Designing a minibinder against ribosomal protein L11

Our target is the eukaryotic protein L11, a component of the large, 60S ribosomal subunit.

Here is the target sequence: MKKVRIEKLVVNICVGESGDKLIRAGKVLEQLTDQKGVHGKARLTVRTFGIRRNEEISVFATVRGQKAREILETALKVKEFELRENNFSDTGCFGFGIEEHIDLGIKYDPQVGIYGMDIFVQLTRPGYNISKRKHKRGTIGRHHKVAKEDAIKWFQDEFDGVVLKQKKE

And here is our starting design, a helical minibinder of 69 residues: GEEEEELEQARDFFEIARGFMTEEFLEEMGEEFREELEEIEEEDFSEEDRYYNYINIFTLYWRRWRRRQ

The site is a face of beta strands and the segments around it. On the strands, the target offers V10, F60, C93 and F120, with the charged K8 and D118 nearby. A loop carries R43, L44 and V46 toward a short helix bearing T48 and F49. The binder meets this surface mainly through helices 1 and 4.

All the structures and outcomes I describe come from a predictive model rather than from measurement, so real binding may differ. Mutations are always in the binder, and each variant is built on and compared with the best design so far, which I call the reference.

Variant 1. We begin with I40M/Y52W/L60V/Y61V. I40 rests on target L44, and Y52 on target V38, G40 and F60. L60 lies among target V46, F49, I51 and I57, and Y61 shares that F49. Predicted affinity is similar to that of the reference, so the starting design stays. M40 and V61 keep their partners, W52 adds target R43, and the shorter V60 lets go of V46 and I57. Gains and losses may be cancelling.

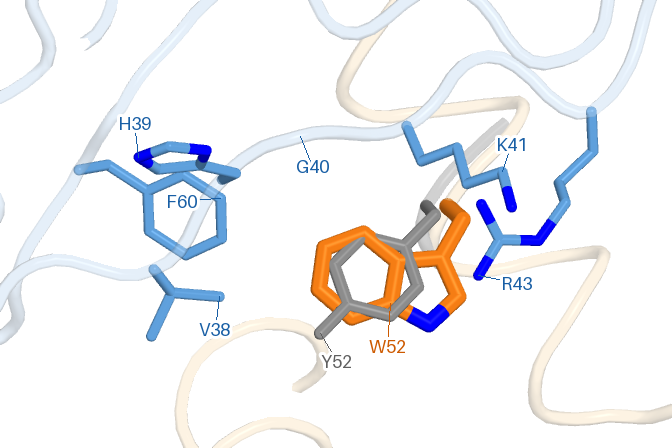
Y52W beside target V38, G40, R43 and F60, with the old side chain gray, the new one orange and target residues blue. Each close-up shows one of several predicted models, with close polar atoms joined by dashes; the discussion ignores those that don't recur across predictions.

Variant 2. In E6I/G19S, the original E6 lies against target V38, while G19 only grazes the target around S89 and T91. If tested, this pair should come out level with the reference, and we leave it behind. I6 covers the same valine, and S19 brushes target C93 without settling against it, so the interface changes little.

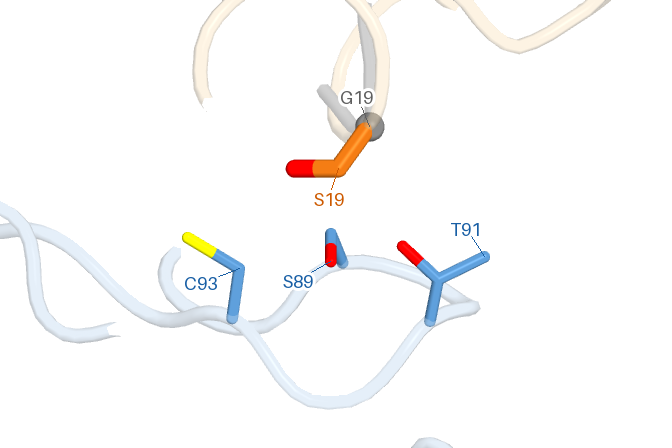
G19S with target S89, T91 and C93.

Variant 3. F20M replaces a ring in helix 1 that sits against target S89, C93, F94 and F120. The modelled interface is likely better, and this becomes the reference. M20 keeps C93, F94 and F120, binder T22 takes over target S89, and binder Q69 reaches target N86. A flexible methionine may fit this nonpolar patch more comfortably than a rigid ring, letting its neighbors settle.

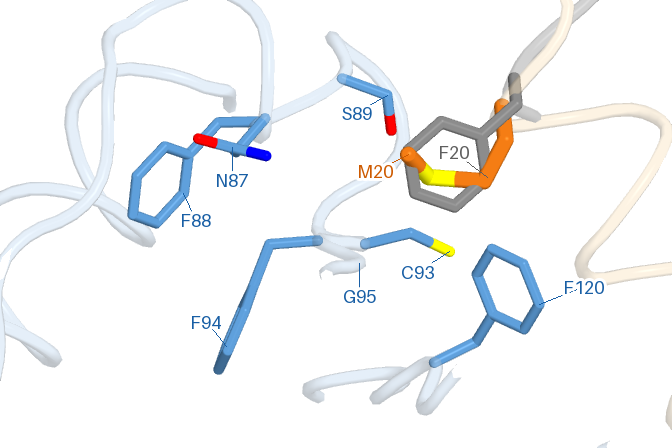
F20M among target S89, C93, F94 and F120.

Variant 4. Now consider Q9M/W65T. Q9 touches target V38 and hydrogen-bonds to the backbone of target T62, and W65 leans on target N86. The pair seems to hurt predicted binding badly, and we drop it. M9 shifts to target A61 and cannot make that hydrogen bond, while T65 finds no lasting partner. Binder M20 also loses target F120. Either mutation, or both, could be responsible.

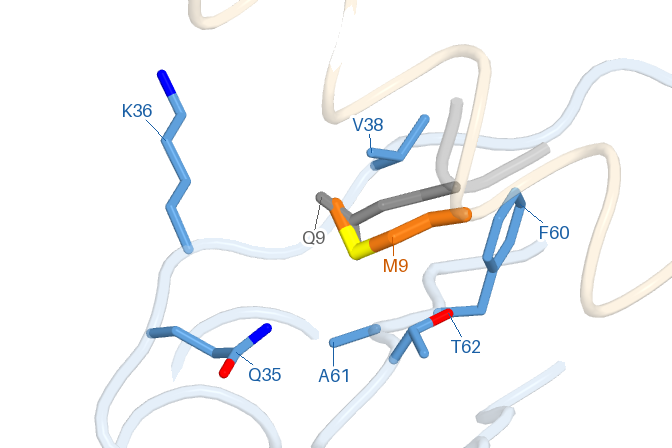
Q9M near target V38, A61 and T62.

Variant 5. R67K changes a helix 4 residue that has no lasting contact with the target. The variant is expected to bind about equally well, so R67 stays. Lysine finds no partner either and preserves the charge, which probably explains the tie, although binder N56 loses a hydrogen bond to the backbone of target K41.

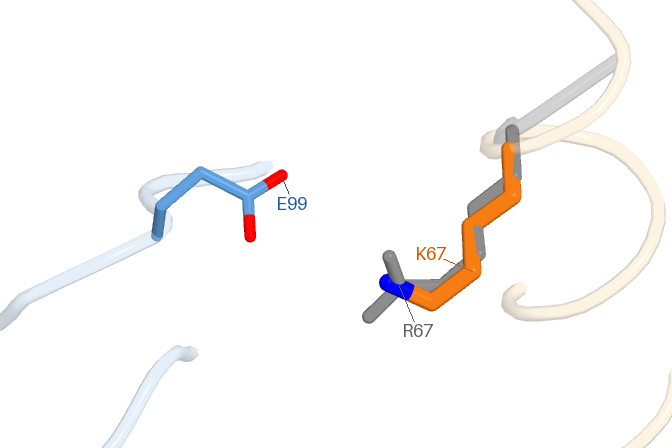
R67K with target E99.

Variant 6. Next comes E6A/G19A/E32D/I57V. E6 sits on target V38 and binder I57 on target V46, while G19 skims target S89 and T91, and E32 skims target T48. Predicted affinity is higher, and all four mutations go forward. A19 now nestles against target C93, A6 keeps V38, D32 stays marginal and V57 draws back from V46. Binder L60 also picks up target I51. Alanine favors a helix more than glycine does and adds a small nonpolar surface, but we cannot single it out from the other three.

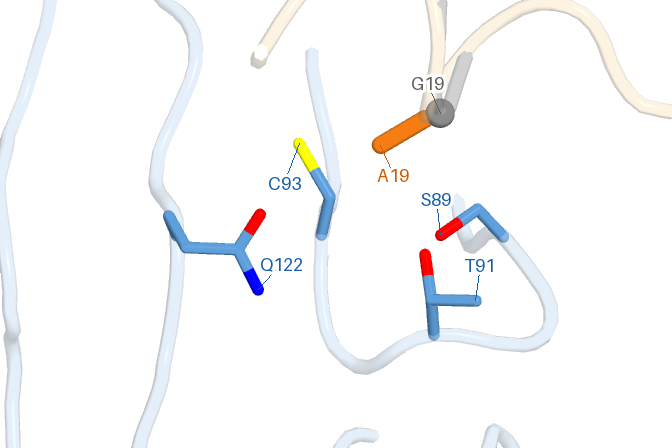
G19A beside target S89, T91, C93 and Q122.

Variant 7. T59S alters a residue that hydrogen-bonds to target N12 and rests on target C14. In a test, we would expect it to finish even with the reference, so we keep threonine. Serine makes both contacts too, suggesting that threonine's extra methyl group contributes little here.

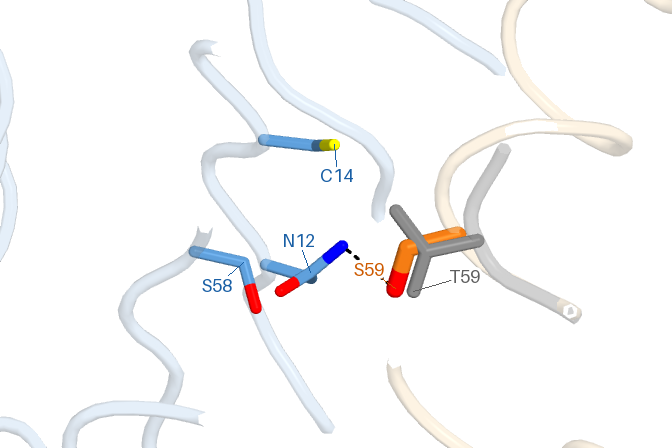
T59S with target N12, C14 and S58.

Variant 8. In A6Y/R66Y, A6 starts on target V38, and R66 lies against target G97 while forming salt bridges with target E99 and D118. The computed interface is likely as good as before, and the reference stands. Y6 keeps V38. Y66 gives up the salt bridges but lies along target F96 and G97, hydrogen-bonding to target K79 and the G97 backbone. One set of interactions may be paying for the other.

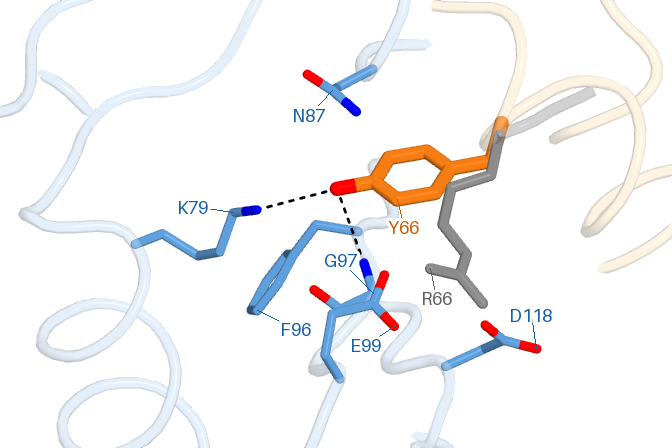
R66Y among target K79, F96, G97, E99 and D118.

Variant 9. L26R/R50Y changes positions in helices 2 and 4, neither in regular contact with the target. The pair seems to help predicted binding, and we carry both forward. Neither new side chain engages the target, and the only addition is binder Q9 resting on target T62, which also happens in two tied variants. The contacts do not explain this gain.

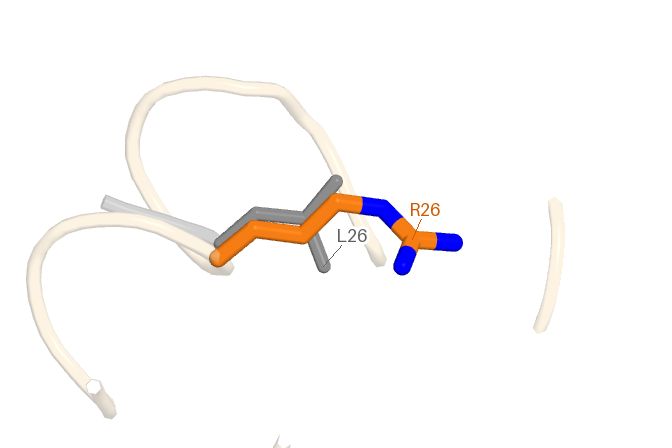
L26R, with no target residue near enough to draw.

Variant 10. In A10L/I40D, both original residues are at the margin, A10 grazing target F60 and I40 grazing target L44. The variant is predicted to bind far worse, and we discard it. L10 only skims target R43 and F60, and D40 has no lasting partner. Binder E43 loses target L44, and binder F45 loses target R43. Extra bulk at position 10, or a charge replacing nonpolar I40, might disturb the binder's own packing.

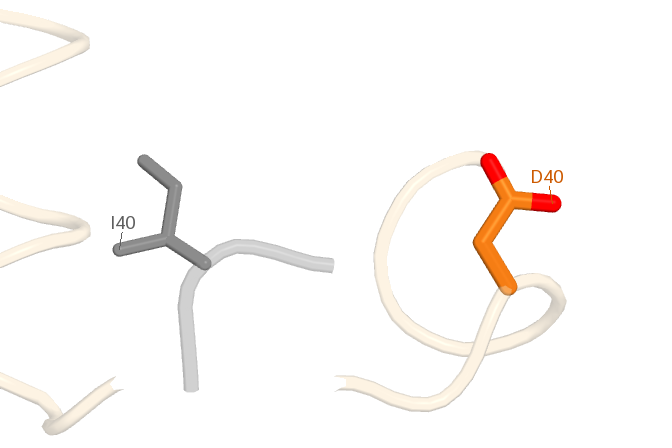
I40D, with the old binder laid onto the new pose and no target residue near enough to draw.

Variant 11. W65Q, on its own, replaces the tryptophan that lies against target N86. Predicted affinity is far lower, so W65 remains. The model cannot place this variant with confidence, leaving no new contacts to read. The broad ring may secure this end of helix 4 or support the binder's fold, and its loss could also account for variant 4.

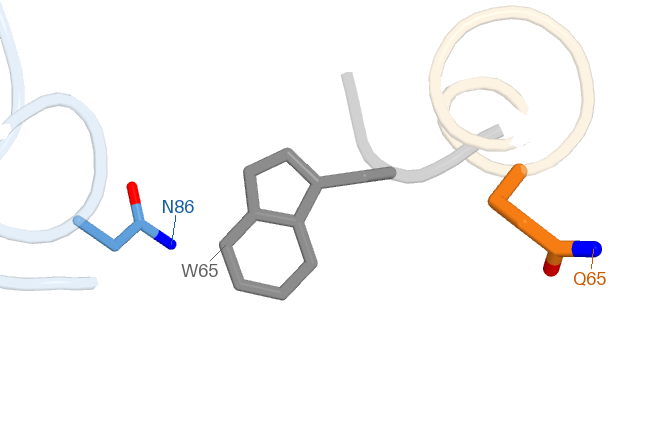
W65Q near target N86, with the variant laid onto the earlier design's pose.

Variant 12. D32E restores the starting residue where aspartate just brushes target T48. If tested, it should come out level with the reference, and D32 stays. Glutamate has the same charge and the same faint contact. This suggests that E32D was not what drove the gain in variant 6.

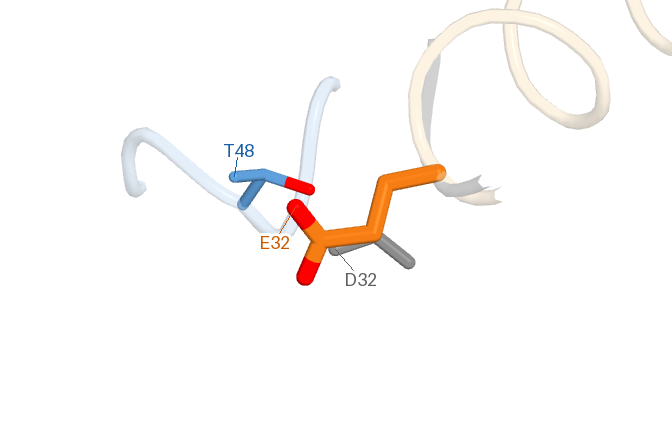
D32E beside target T48.

Variant 13. F58M/Y61F changes two rings in helix 4. F58 rests on target F120, and Y61 rests on target F49 while hydrogen-bonding to target T48. The modelled interface is likely worse, so we keep the originals. M58 hardly reaches F120, and F61 touches T48 and F49 but has no hydroxyl for the hydrogen bond. Either loss could matter, although Y61V was tolerated within variant 1, which makes me lean toward position 58.

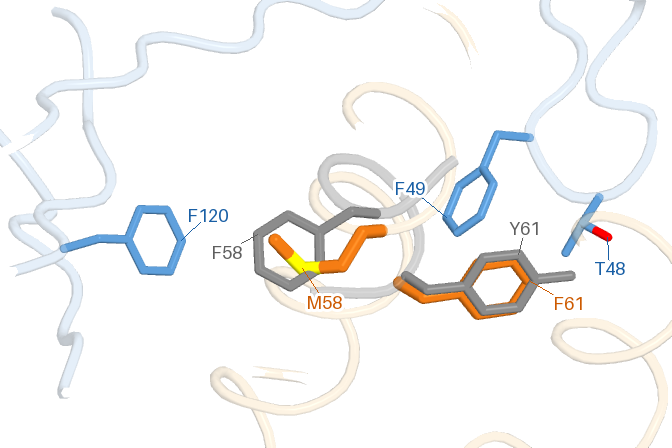
Y61F and F58M with target T48, F49 and F120.

Variant 14. We turn to Q9K/E15R/D49E/R68Y. Q9 contacts target V38 and T62, including the backbone hydrogen bond. E15 forms a salt bridge with target K8, D49 forms one with target R43, and R68 has no regular partner. This set seems to hurt predicted binding severely, and we drop it. No reliable placement emerges. Putting positive charges at 9 and 15, near the target's positive K8 and R64, could cause repulsion, but none of these mutations is tested alone.

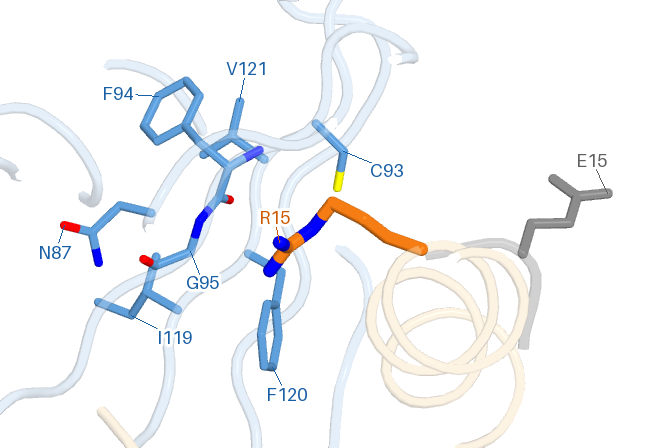
E15R, with the variant laid onto the earlier design's pose and target C93, F94 and F120 among the residues drawn.

Variant 15. In M20F/D49E/Y52F/W65Y, M20 starts against target C93, F94 and F120, and D49 pairs with target R43. Y52 covers target V38, G40, K41 and F60, and W65 meets target N86. The variant is expected to bind far worse, and the reference holds. Every replacement keeps those partners, but binder D12 loses its hydrogen bond to target T62, I16 loses target C93, and T22 loses target S89. Undoing F20M and removing W65 are both plausible causes, given variants 3 and 11.

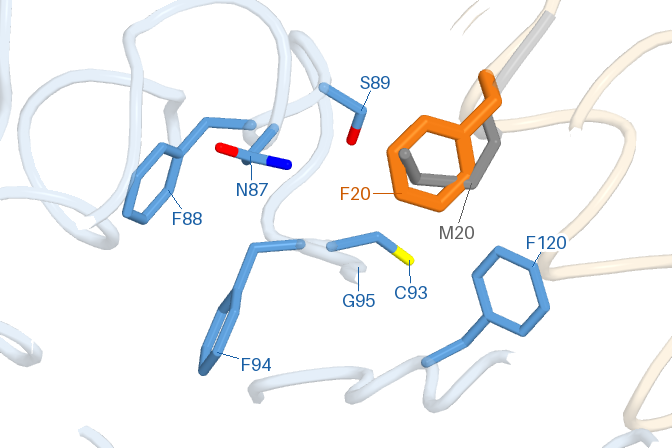
M20F among target S89, C93, F94 and F120.

Variant 16. E24R reverses the charge of a helix 2 residue that only grazes target N86. Predicted affinity is far lower, so E24 stays. The model gives no dependable arrangement for the complex, and so faint an original contact does not explain the drop. The glutamate may matter through longer-range electrostatics or through the binder's fold.

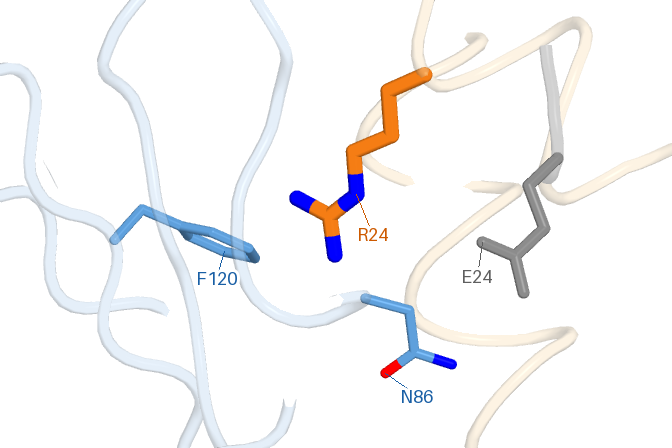
E24R with target N86 and F120, the variant laid onto the earlier design's pose.

Variant 17. In E15M/N53K, E15 begins in its salt bridge with target K8. N53 lies against target A42, R43 and L44, hydrogen-bonding to the backbone of the last two. In a test, this pair would be expected to fall behind the reference, and we set it aside. M15 only skims target K8, T139 and I140, and K53 hardly reaches L44. Losing the charge pair, the short amide that fits the loop's backbone, or both probably accounts for the decline.

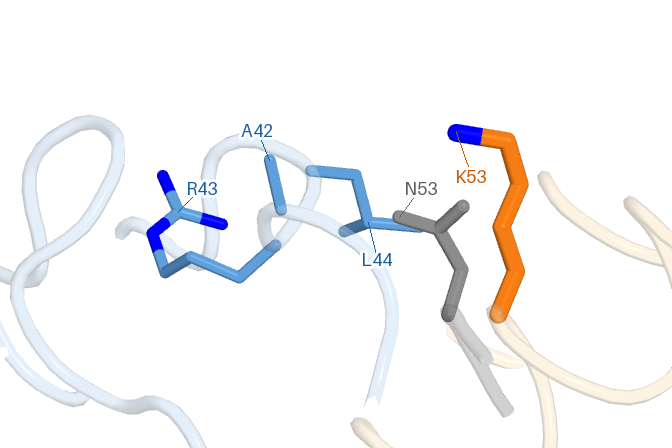
N53K beside target A42, R43 and L44.

The best design overall is therefore variant 9, which carries E6A/G19A/F20M/L26R/E32D/R50Y/I57V. It has a confidently modelled interface and is predicted to bind far better than the starting design.

Here is its sequence: GEEEEALEQARDFFEIARAMMTEEFREEMGEDFREELEEIEEEDFSEEDYYYNYINVFTLYWRRWRRRQ

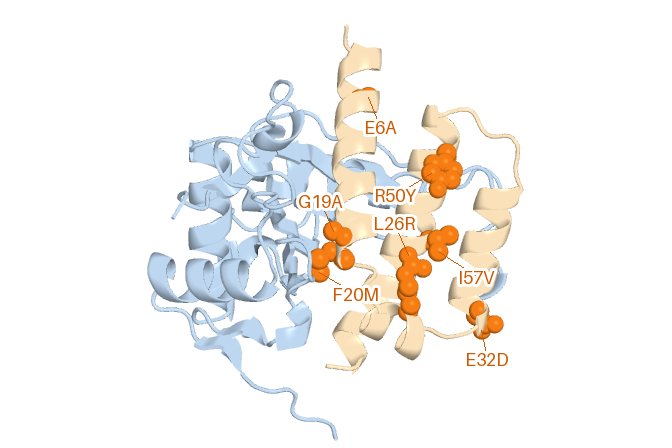
The whole final complex, with the target pale blue, the binder pale orange and side chains that differ from the start as orange spheres.

So what does this target want? The predictions favor nonpolar cover for its strand face, around V10, F60, C93 and F120. The binder supplies F13, I16, A19, M20, F58 and W62, with methionine preferred to phenylalanine at 20. Binder L60 and Y61 cover the patch around target F49. F13, I16 and W62 are never varied, so their case rests on contacts alone.

Around that core, the predictions favor matched polar groups: acidic binder residues at 12 and 15 for target K8, and at 49 for target R43. Binder Q9 and N53 offer amides to the target's backbone, and either threonine or serine at 59 serves target N12. Binder positions 6, 32, 66 and 67 appear tolerant of the replacements tried.

The clearest things to avoid are W65Q and E24R, each predicted to be very damaging alone. With less certainty, since the mutations come in groups, the predictions also argue against removing those amides, giving up the acid at 15, replacing the ring at 58, and combining a bulkier residue at 10 with a charge at 40.